# A nanobody against a polymerase beta nucleotidyltransferase domain

The binder covers a surface of strands, loops and flanking helices on a polymerase beta nucleotidyltransferase domain-containing protein, where hydrophobic side chains mingle with charged ones. Structures and outcomes alike come from computer prediction, with no assay behind them.

Target sequence: MCYTINEIKEKTVPIAREYGVKRMSLFGSYARGNANKESDVDIYIEKGKLKSLIRYYCFVSELEKALDCHVDVVTTGIEDKEFLDTIQSEGVLLYEEQGYGFRE

Starting nanobody: EVQLVESGGGLVQPGGSLRLSCVGSGRSFRPSIMGWYRQAPGQEPEFLARIIARYYTSYADSVKGRFTISRDLAKSTVYLQMDYLKPEDTAVYYCNALTPLGFDEAWGQGTQVTVSS

Computed backbone of the complex, before any changes:
Amino acid sequence: MCYTINEIKEKTVPIAREYGVKRMSLFGSYARGNANKESDVDIYIEKGKLKSLIRYYCFVSELEKALDCHVDVVTTGIEDKEFLDTIQSEGVLLYEEQGYGFRE
Amino acid sequence: EVQLVESGGGLVQPGGSLRLSCVGSGRSFRPSIMGWYRQAPGQEPEFLARIIARYYTSYADSVKGRFTISRDLAKSTVYLQMDYLKPEDTAVYYCNALTPLGFDEAWGQGTQVTVSS
């Protein structure tokens, strides 16, 4: 099934919060609006508190379970300007941790 | 646990082409980021190309328009198509994969490319 961006948000944001991800953005065909039923969900994260490979793979597994499809997760640590420009231009912000804990 | 094996190097005349392959092994091998580097004797390693997720590629200026990176996710393989080769491209070519979170890199053993008249 092909998801809307809001459906992706609803399914993935609780997982990003649980794992302490600092920021999570959608990219690829879903962000461009040309996804089909075989499309991967492509996600870029700034890792935040997500610091172990075991937790990383658990995080990816939880996303794939929630979306019932393959999820590509690309993490911070990339210094590839062309890719970061792509995230800047087509990326859709799904989740960002609050900087201050007193806002809704 | 991740192992990478390059192949496809060899001797080629200037203007010729080669296609390098890099096969990853390990049943859990799913790197989102793979790339190619080269090193000539006495020189620092040089980044050539990177592929991120399925389609996102970037290239060093020195090889833009001549080299093309691609991947086959089903075969866990990354390719480097090299066209219009020059003597300056002579080097050992390495592929790598970045593990998630950037803590570890997997590197291949390298494959020699020699461009000579």
């Amino acid at each position: 099934m092909c998801y809307t961006i809001n459906e992706i948000k609803e399914k993935t944001v609780p997982i990003a919060r649980e794992y302490g991800v600092k920021r999570m953005s959608l990219f690829g065909s879903y962000a461009r609006g040309n996804a089909n039923k075989e499309s991967d969900v492509d996600i870029y994260i700034e890792k935040g508190k997500l610091k172990s490979l075991i937790r990383y793979y658990c995080f990816v597994s939880e996303l794939e379970k929630a979306l019932d499809c393959h999820v590509d997760v690309v993490t911070t640590g990339i210094e590839d300007k062309e890719f970061l420009d792509t995230i800047q231009s087509e990326g859709v912000l799904l989740y960002e941790e609050q900087g201050y804990g007193f806002r809704e | 646990e991740v192992q990478l094996v390059e192949s496809g190097g060899g001797l080629v005349q200037p203007g010729g082409s080669l296609r390098l392959s890099c096969v990853g092994s390990g049943r859990s091998f799913r790197p989102s980021i793979m790339g190619w580097y080269r090193q000539a004797p006495g020189q620092e390693p040089e980044f050539l190309a990177r592929i991120i997720a399925r389609y996102y590629t970037s290239y060093a200026d020195s090889v833009k328009g001549r080299f093309t990176i691609s991947r086959d996710l089903a075969k866990s393989t990354v390719y480097l198509q090299m066209d219009y080769l020059k003597p300056e491209d002579t080097a050992v070519y390495y592929c790598n994969a970045l593990t998630p979170l950037g803590f570890d890199e997997a590197w291949g053993q390298g494959t020699q490319v020699t461009v000579s008249s």

Numbering is sequential along each chain, not by an antibody scheme. Each round makes swaps in the template, the best nanobody so far.

## CDR2 and the target's acidic residues

Q: Would the R50->L, I52->V, Y59->K variant bind less well than the starting template?

A: Yes, it is predicted to bind less well. In CDR2, R50 forms a salt bridge with target D80, I52 nestles against target V74, D80 and F83, and Y59 grazes target E82. The variant cannot be placed reliably. Losing the charge pair and shortening a hydrophobic contact may both contribute.

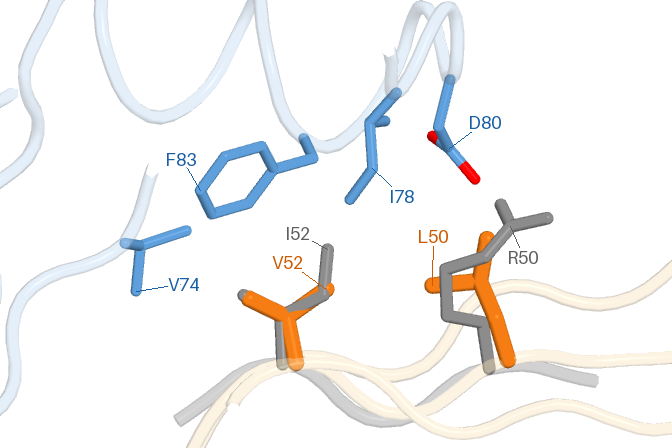
I52->V and R50->L, with old side chains gray, new ones orange and target V74, I78, D80 and F83 blue. The close-ups each come from a single predicted structure, whose polar contacts are dashed; only those that persist from model to model count as bonds in the text.

Q: Is the interaction likely to be reinforced by R54->T and Y56->G?

A: No, it is likely undermined. Binder R54 pairs with target D40. Binder Y56 rests on target F27, F83 and T86 and hydrogen-bonds to target R32, E90 and the G28 backbone. Threonine has no charge and glycine no side chain, which may explain why no dependable binding arrangement emerges.

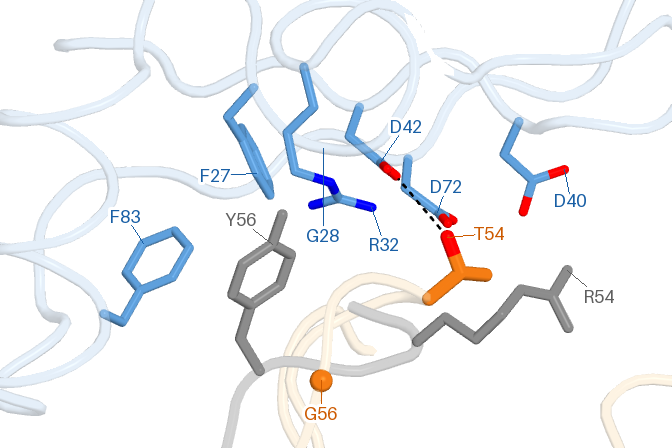
Y56->G and R54->T near target F27, R32, D40 and F83.

## The loops and the target's central strand

Q: Is the P31->V, G102->S variant worse at binding than the template?

A: No, it is predicted to be far better and becomes the template. Neither position, in CDR1 and CDR3 respectively, holds a lasting contact before or after. Their neighbours shift: binder L101 trades packing on target T75 for L53, and binder F103 leaves target K51 for T75 and G77. Replacing proline and glycine changes backbone freedom, so the loops may settle differently.

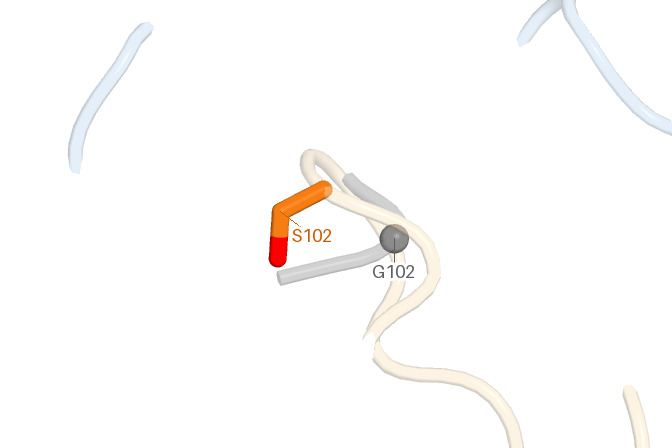
G102->S, with no target residue close enough to draw.

Q: Would S32->A and R50->D strengthen the binder's grip?

A: No, the predicted grip weakens greatly, and the variant's placement is uncertain. Alanine lacks the hydroxyl of binder S32, which hydrogen-bonds to the target V73 backbone. Aspartate at binder position 50 presumably repels target D80, which arginine attracts.

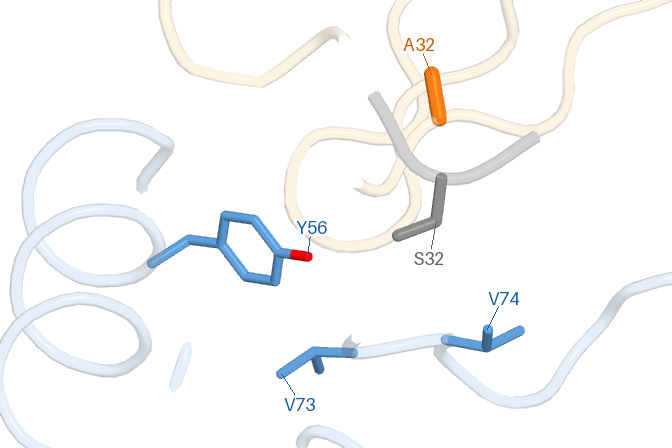
S32->A, laid onto the template's pose, near target Y56, V73 and V74.

Q: Would the V31->P, T57->P, S102->G variant bind less well than the template?

A: Yes, far less well by prediction. This undoes the earlier gain's swaps and adds a CDR2 proline that, like the threonine, only brushes target E82. Positions 31 and 102 still lack stable contacts. Binder S32 gains packing on target V74, but binder F103 leaves target T75 and G77, and framework L73 leaves target H70. Loop shape is again a plausible cause.

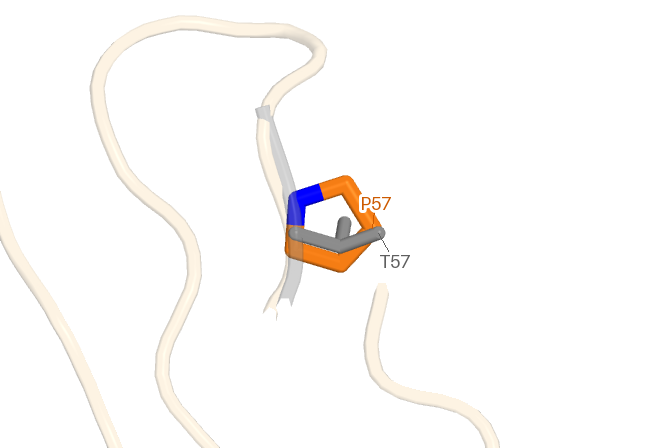
T57->P, with no target residue within drawing range.

Q: Is the interaction likely to be reinforced by just T57->P and S102->G?

A: No, it is likely undermined. Contacts at both positions stay as they are. Binder R30 gains target V60, while L101 returns from target L53 to T75, F103 loses target T75 and L73 loses target H70. Only V31 distinguishes this variant from the previous one, so the milder loss suggests valine suits that position better than proline.

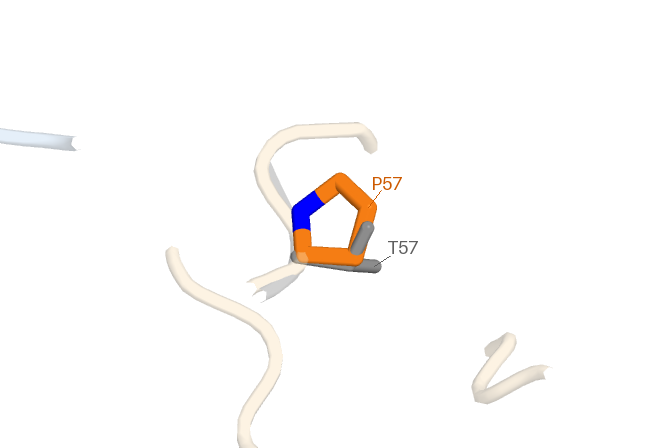
T57->P, shown without any nearby target residue.

Q: Is the I33->L, I52->V, Y56->T variant worse at binding than the template?

A: Yes, the prediction is far worse, with no trustworthy placement. Binder I33 lies against target I78, and I52 against target V74, I78, D80 and F83. Leucine reshapes the first side chain and valine trims the second. Threonine keeps a hydroxyl at position 56 but probably cannot reach the tyrosine's partners.

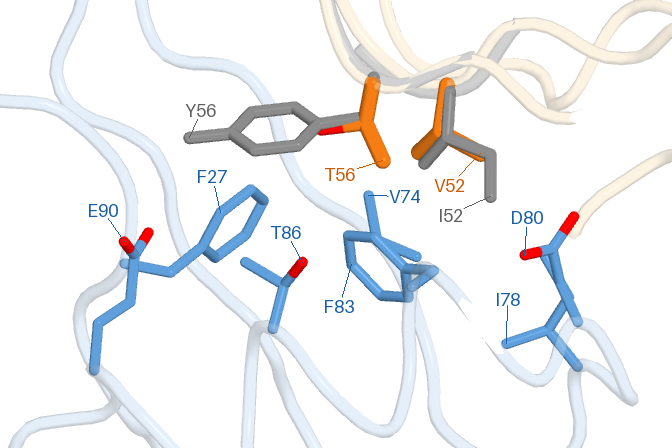
Y56->T and I52->V, laid onto the template's pose, near target F27, V74, F83 and E90.

Q: Would S32->N, S102->N and F103->G strengthen the grip?

A: No, they are expected to weaken it. Binder N32 keeps the hydrogen bond to the target V73 backbone, N102 now skims target K47, and L101 gains a backbone hydrogen bond to target T75. Glycine, however, gives up F103's packing on target T75, G77 and I78, the most evident cost.

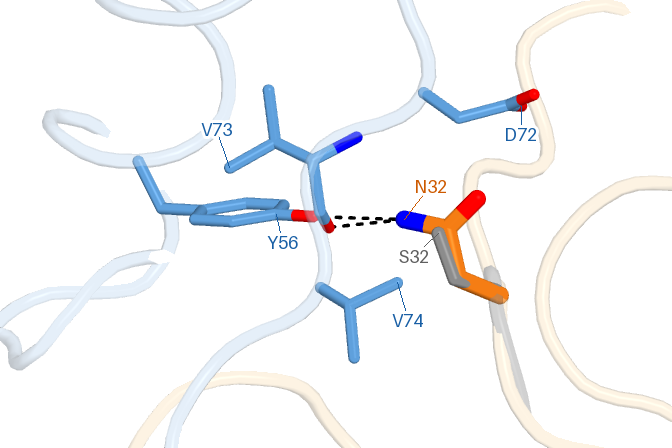
S32->N near target Y56, D72, V73 and V74.

## Around the target's T76 to D80 loop

Q: Would the I33->V, Y55->H, S58->T variant bind less well than the template?

A: No, it is predicted to bind better and becomes the template. Binder V33 still meets target I78, and position 55 has no persistent contact either way. S58 hydrogen-bonds to target D80 and leans on E82, whereas T58 bonds to and packs against both. Keeping the hydroxyl while adding a methyl may improve the fit, though no swap is tested alone.

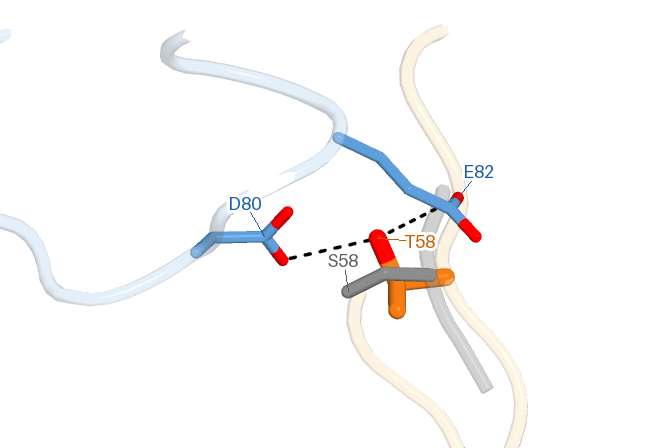
S58->T beside target D80 and E82.

Q: Is the interaction likely to be reinforced by S28->V, T99->L and E105->Q?

A: Yes, it is likely reinforced, and all three enter the template. None of these CDR1 and CDR3 positions touches the target consistently, before or after, and binder F103 even loses target T75. The contacts do not explain this gain.

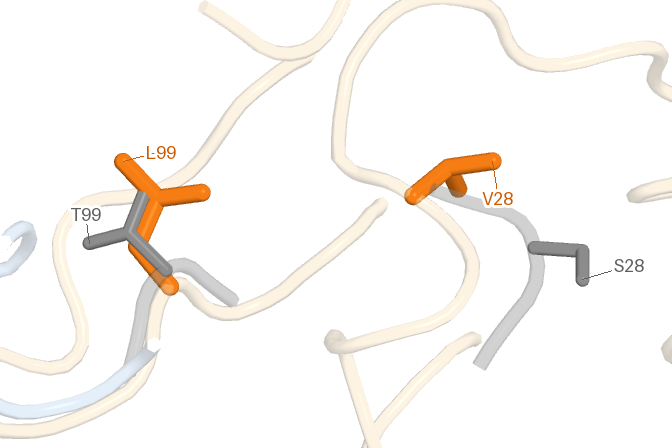
S28->V and T99->L, with the old binder laid onto the new pose and no target residue close by.

Q: Is the V28->T, F103->G variant worse at binding than the template?

A: Yes, it is computed to be worse. Binder position 28 stays clear of the target, while glycine removes the ring lying on target T76 and G77. Binder L98 picks up target I78 and L101 a backbone hydrogen bond to target T75, apparently too little to compensate.

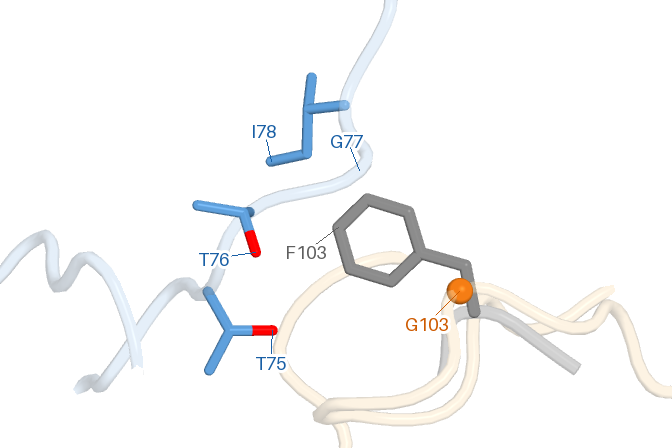
F103->G beside target T75, T76, G77 and I78.

Q: Would F29->H and F103->L strengthen the grip?

A: Yes, they strengthen predicted binding and are carried forward. Binder H29 drops the phenylalanine's faint touch on target H70. L103 covers target G77 and I78 instead of T76 and G77, so a branched hydrophobic side chain seems to suit this loop. Binder A53 also gains packing on target F27, and L101 a backbone hydrogen bond to target T75.

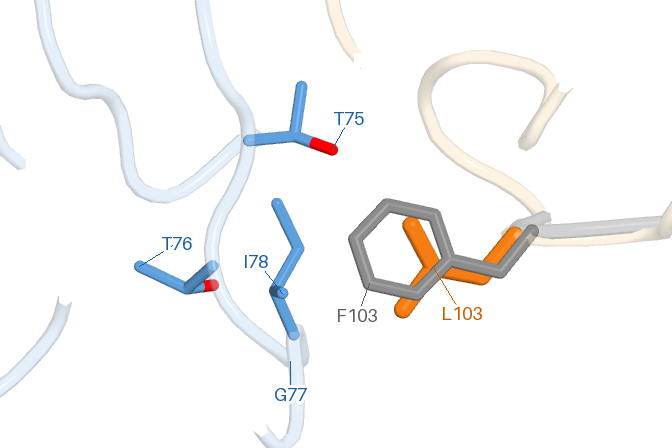
F103->L beside target T75, T76, G77 and I78.

Q: Would the S32->N, T58->S, L103->G variant bind less well than the template?

A: Yes, less well in the prediction. Binder N32 retains the bond to the target V73 backbone and adds contact with target D72. S58 still hydrogen-bonds to target D80 but no longer packs there, and G103 abandons target G77 and I78. The lost packing probably outweighs the addition.

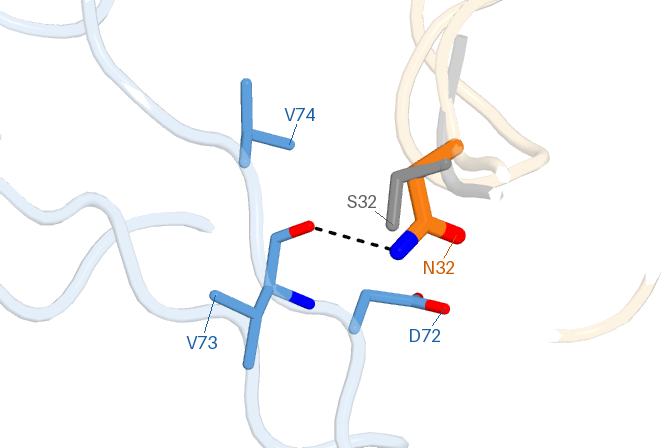
S32->N beside target D72, V73 and V74.

## CDR1, CDR2 and the target's aromatic patch

Q: Is the interaction likely to be reinforced by V33->E and Y56->V?

A: No, it is likely undermined. Binder V33 only grazes target V74 and I78, and E33 presses a charged side chain against the hydrophobic I78. Binder V56 touches target E82 and F83 but forfeits F27, T86 and the tyrosine's hydrogen bonds, a probable cost. Binder H55 gains target F27 and D42, while T58 and L101 lose contacts.

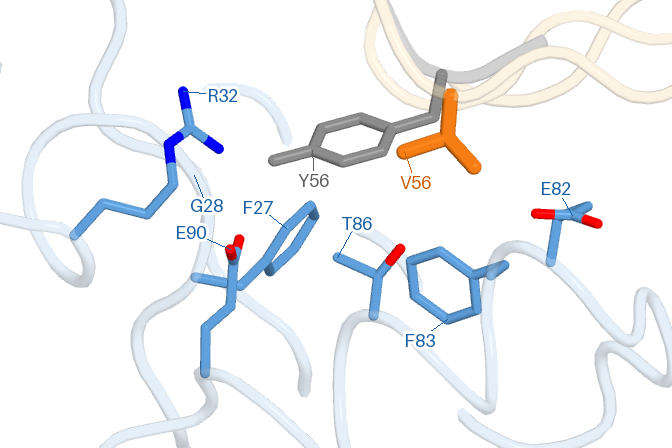
Y56->V near target F27, R32, E82, F83 and E90.

Q: Is the S32->N, I52->T variant worse at binding than the template?

A: Yes, it is modelled as far worse and finds no convincing position on the target. Asparagine preserves the bond to the target V73 backbone in earlier rounds, so suspicion leans toward T52, which is smaller and more polar than the isoleucine lying against target V74, D80 and F83.

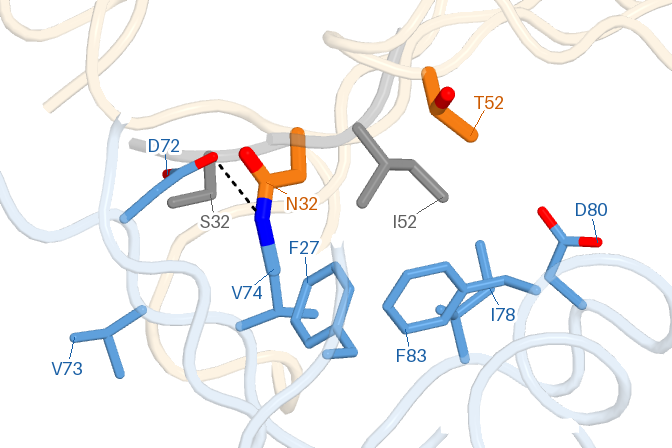
S32->N and I52->T near target V73, V74, D80 and F83.

Q: Would R30->P, S32->R and Y56->F strengthen the grip?

A: No, the computed grip is far weaker. Binder R30 packs on target Y57 and V60, hydrogen-bonds to S61 and forms a salt bridge with E64; proline merely brushes Y57. The new binder R32 pairs with target D72 and bonds to the V71 backbone in place of V73. Binder F56 packs on target E82, F83 and T86 but loses F27 and the tyrosine's hydrogen bonds. The new charge pair apparently cannot offset these losses.

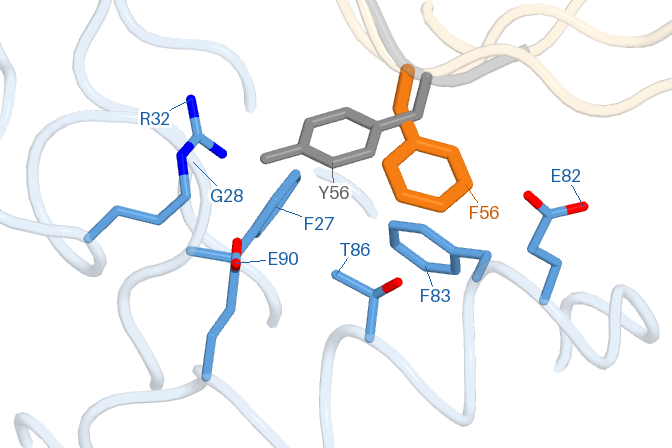
Y56->F near target F27, R32, F83, T86 and E90.

## The whole interface

The best design is the template formed by F29->H and F103->L. It also carries S28->V, P31->V, I33->V, Y55->H, S58->T, T99->L, G102->S and E105->Q, and is predicted to bind far better than the start, with a confidently modelled interface.

Final nanobody: EVQLVESGGGLVQPGGSLRLSCVGSGRVHRVSVMGWYRQAPGQEPEFLARIIARHYTTYADSVKGRFTISRDLAKSTVYLQMDYLKPEDTAVYYCNALLPLSLDQAWGQGTQVTVSS

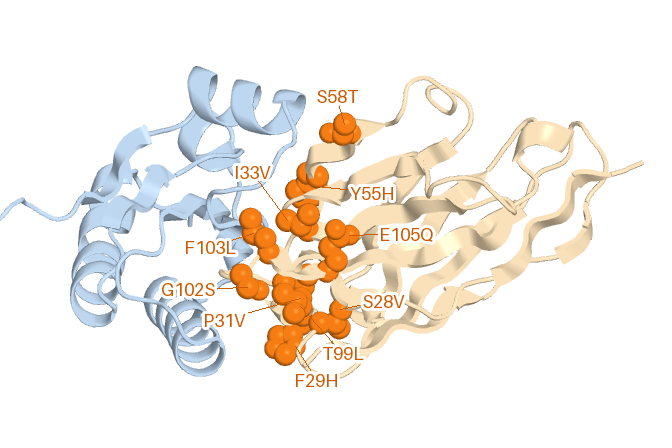
The final complex, with the target pale blue, the binder pale orange and side chains that differ from the start as orange spheres.

The predictions favor arginines at binder positions 30, 50 and 54, facing target E64, D80 and D40. They favor tyrosine at binder 56, combining packing on target F27 and F83 with hydrogen bonds, and isoleucine at 52 against target V74 and F83. Small hydroxyl side chains suit binder 32 and 58: serine for the target V73 backbone, threonine for target D80.

In CDR3, the favored contacts are hydrophobic, with P100 on target L53 and Y56, L101 between target K47 and Y56, and L103 on target G77 and I78. Binder V31 and S102 may help indirectly through loop shape.

Because swaps come in groups, individual effects remain inferences, but the predictions discourage removing those arginines, replacing binder Y56, shrinking I52, restoring proline at 31 or putting glycine at 103.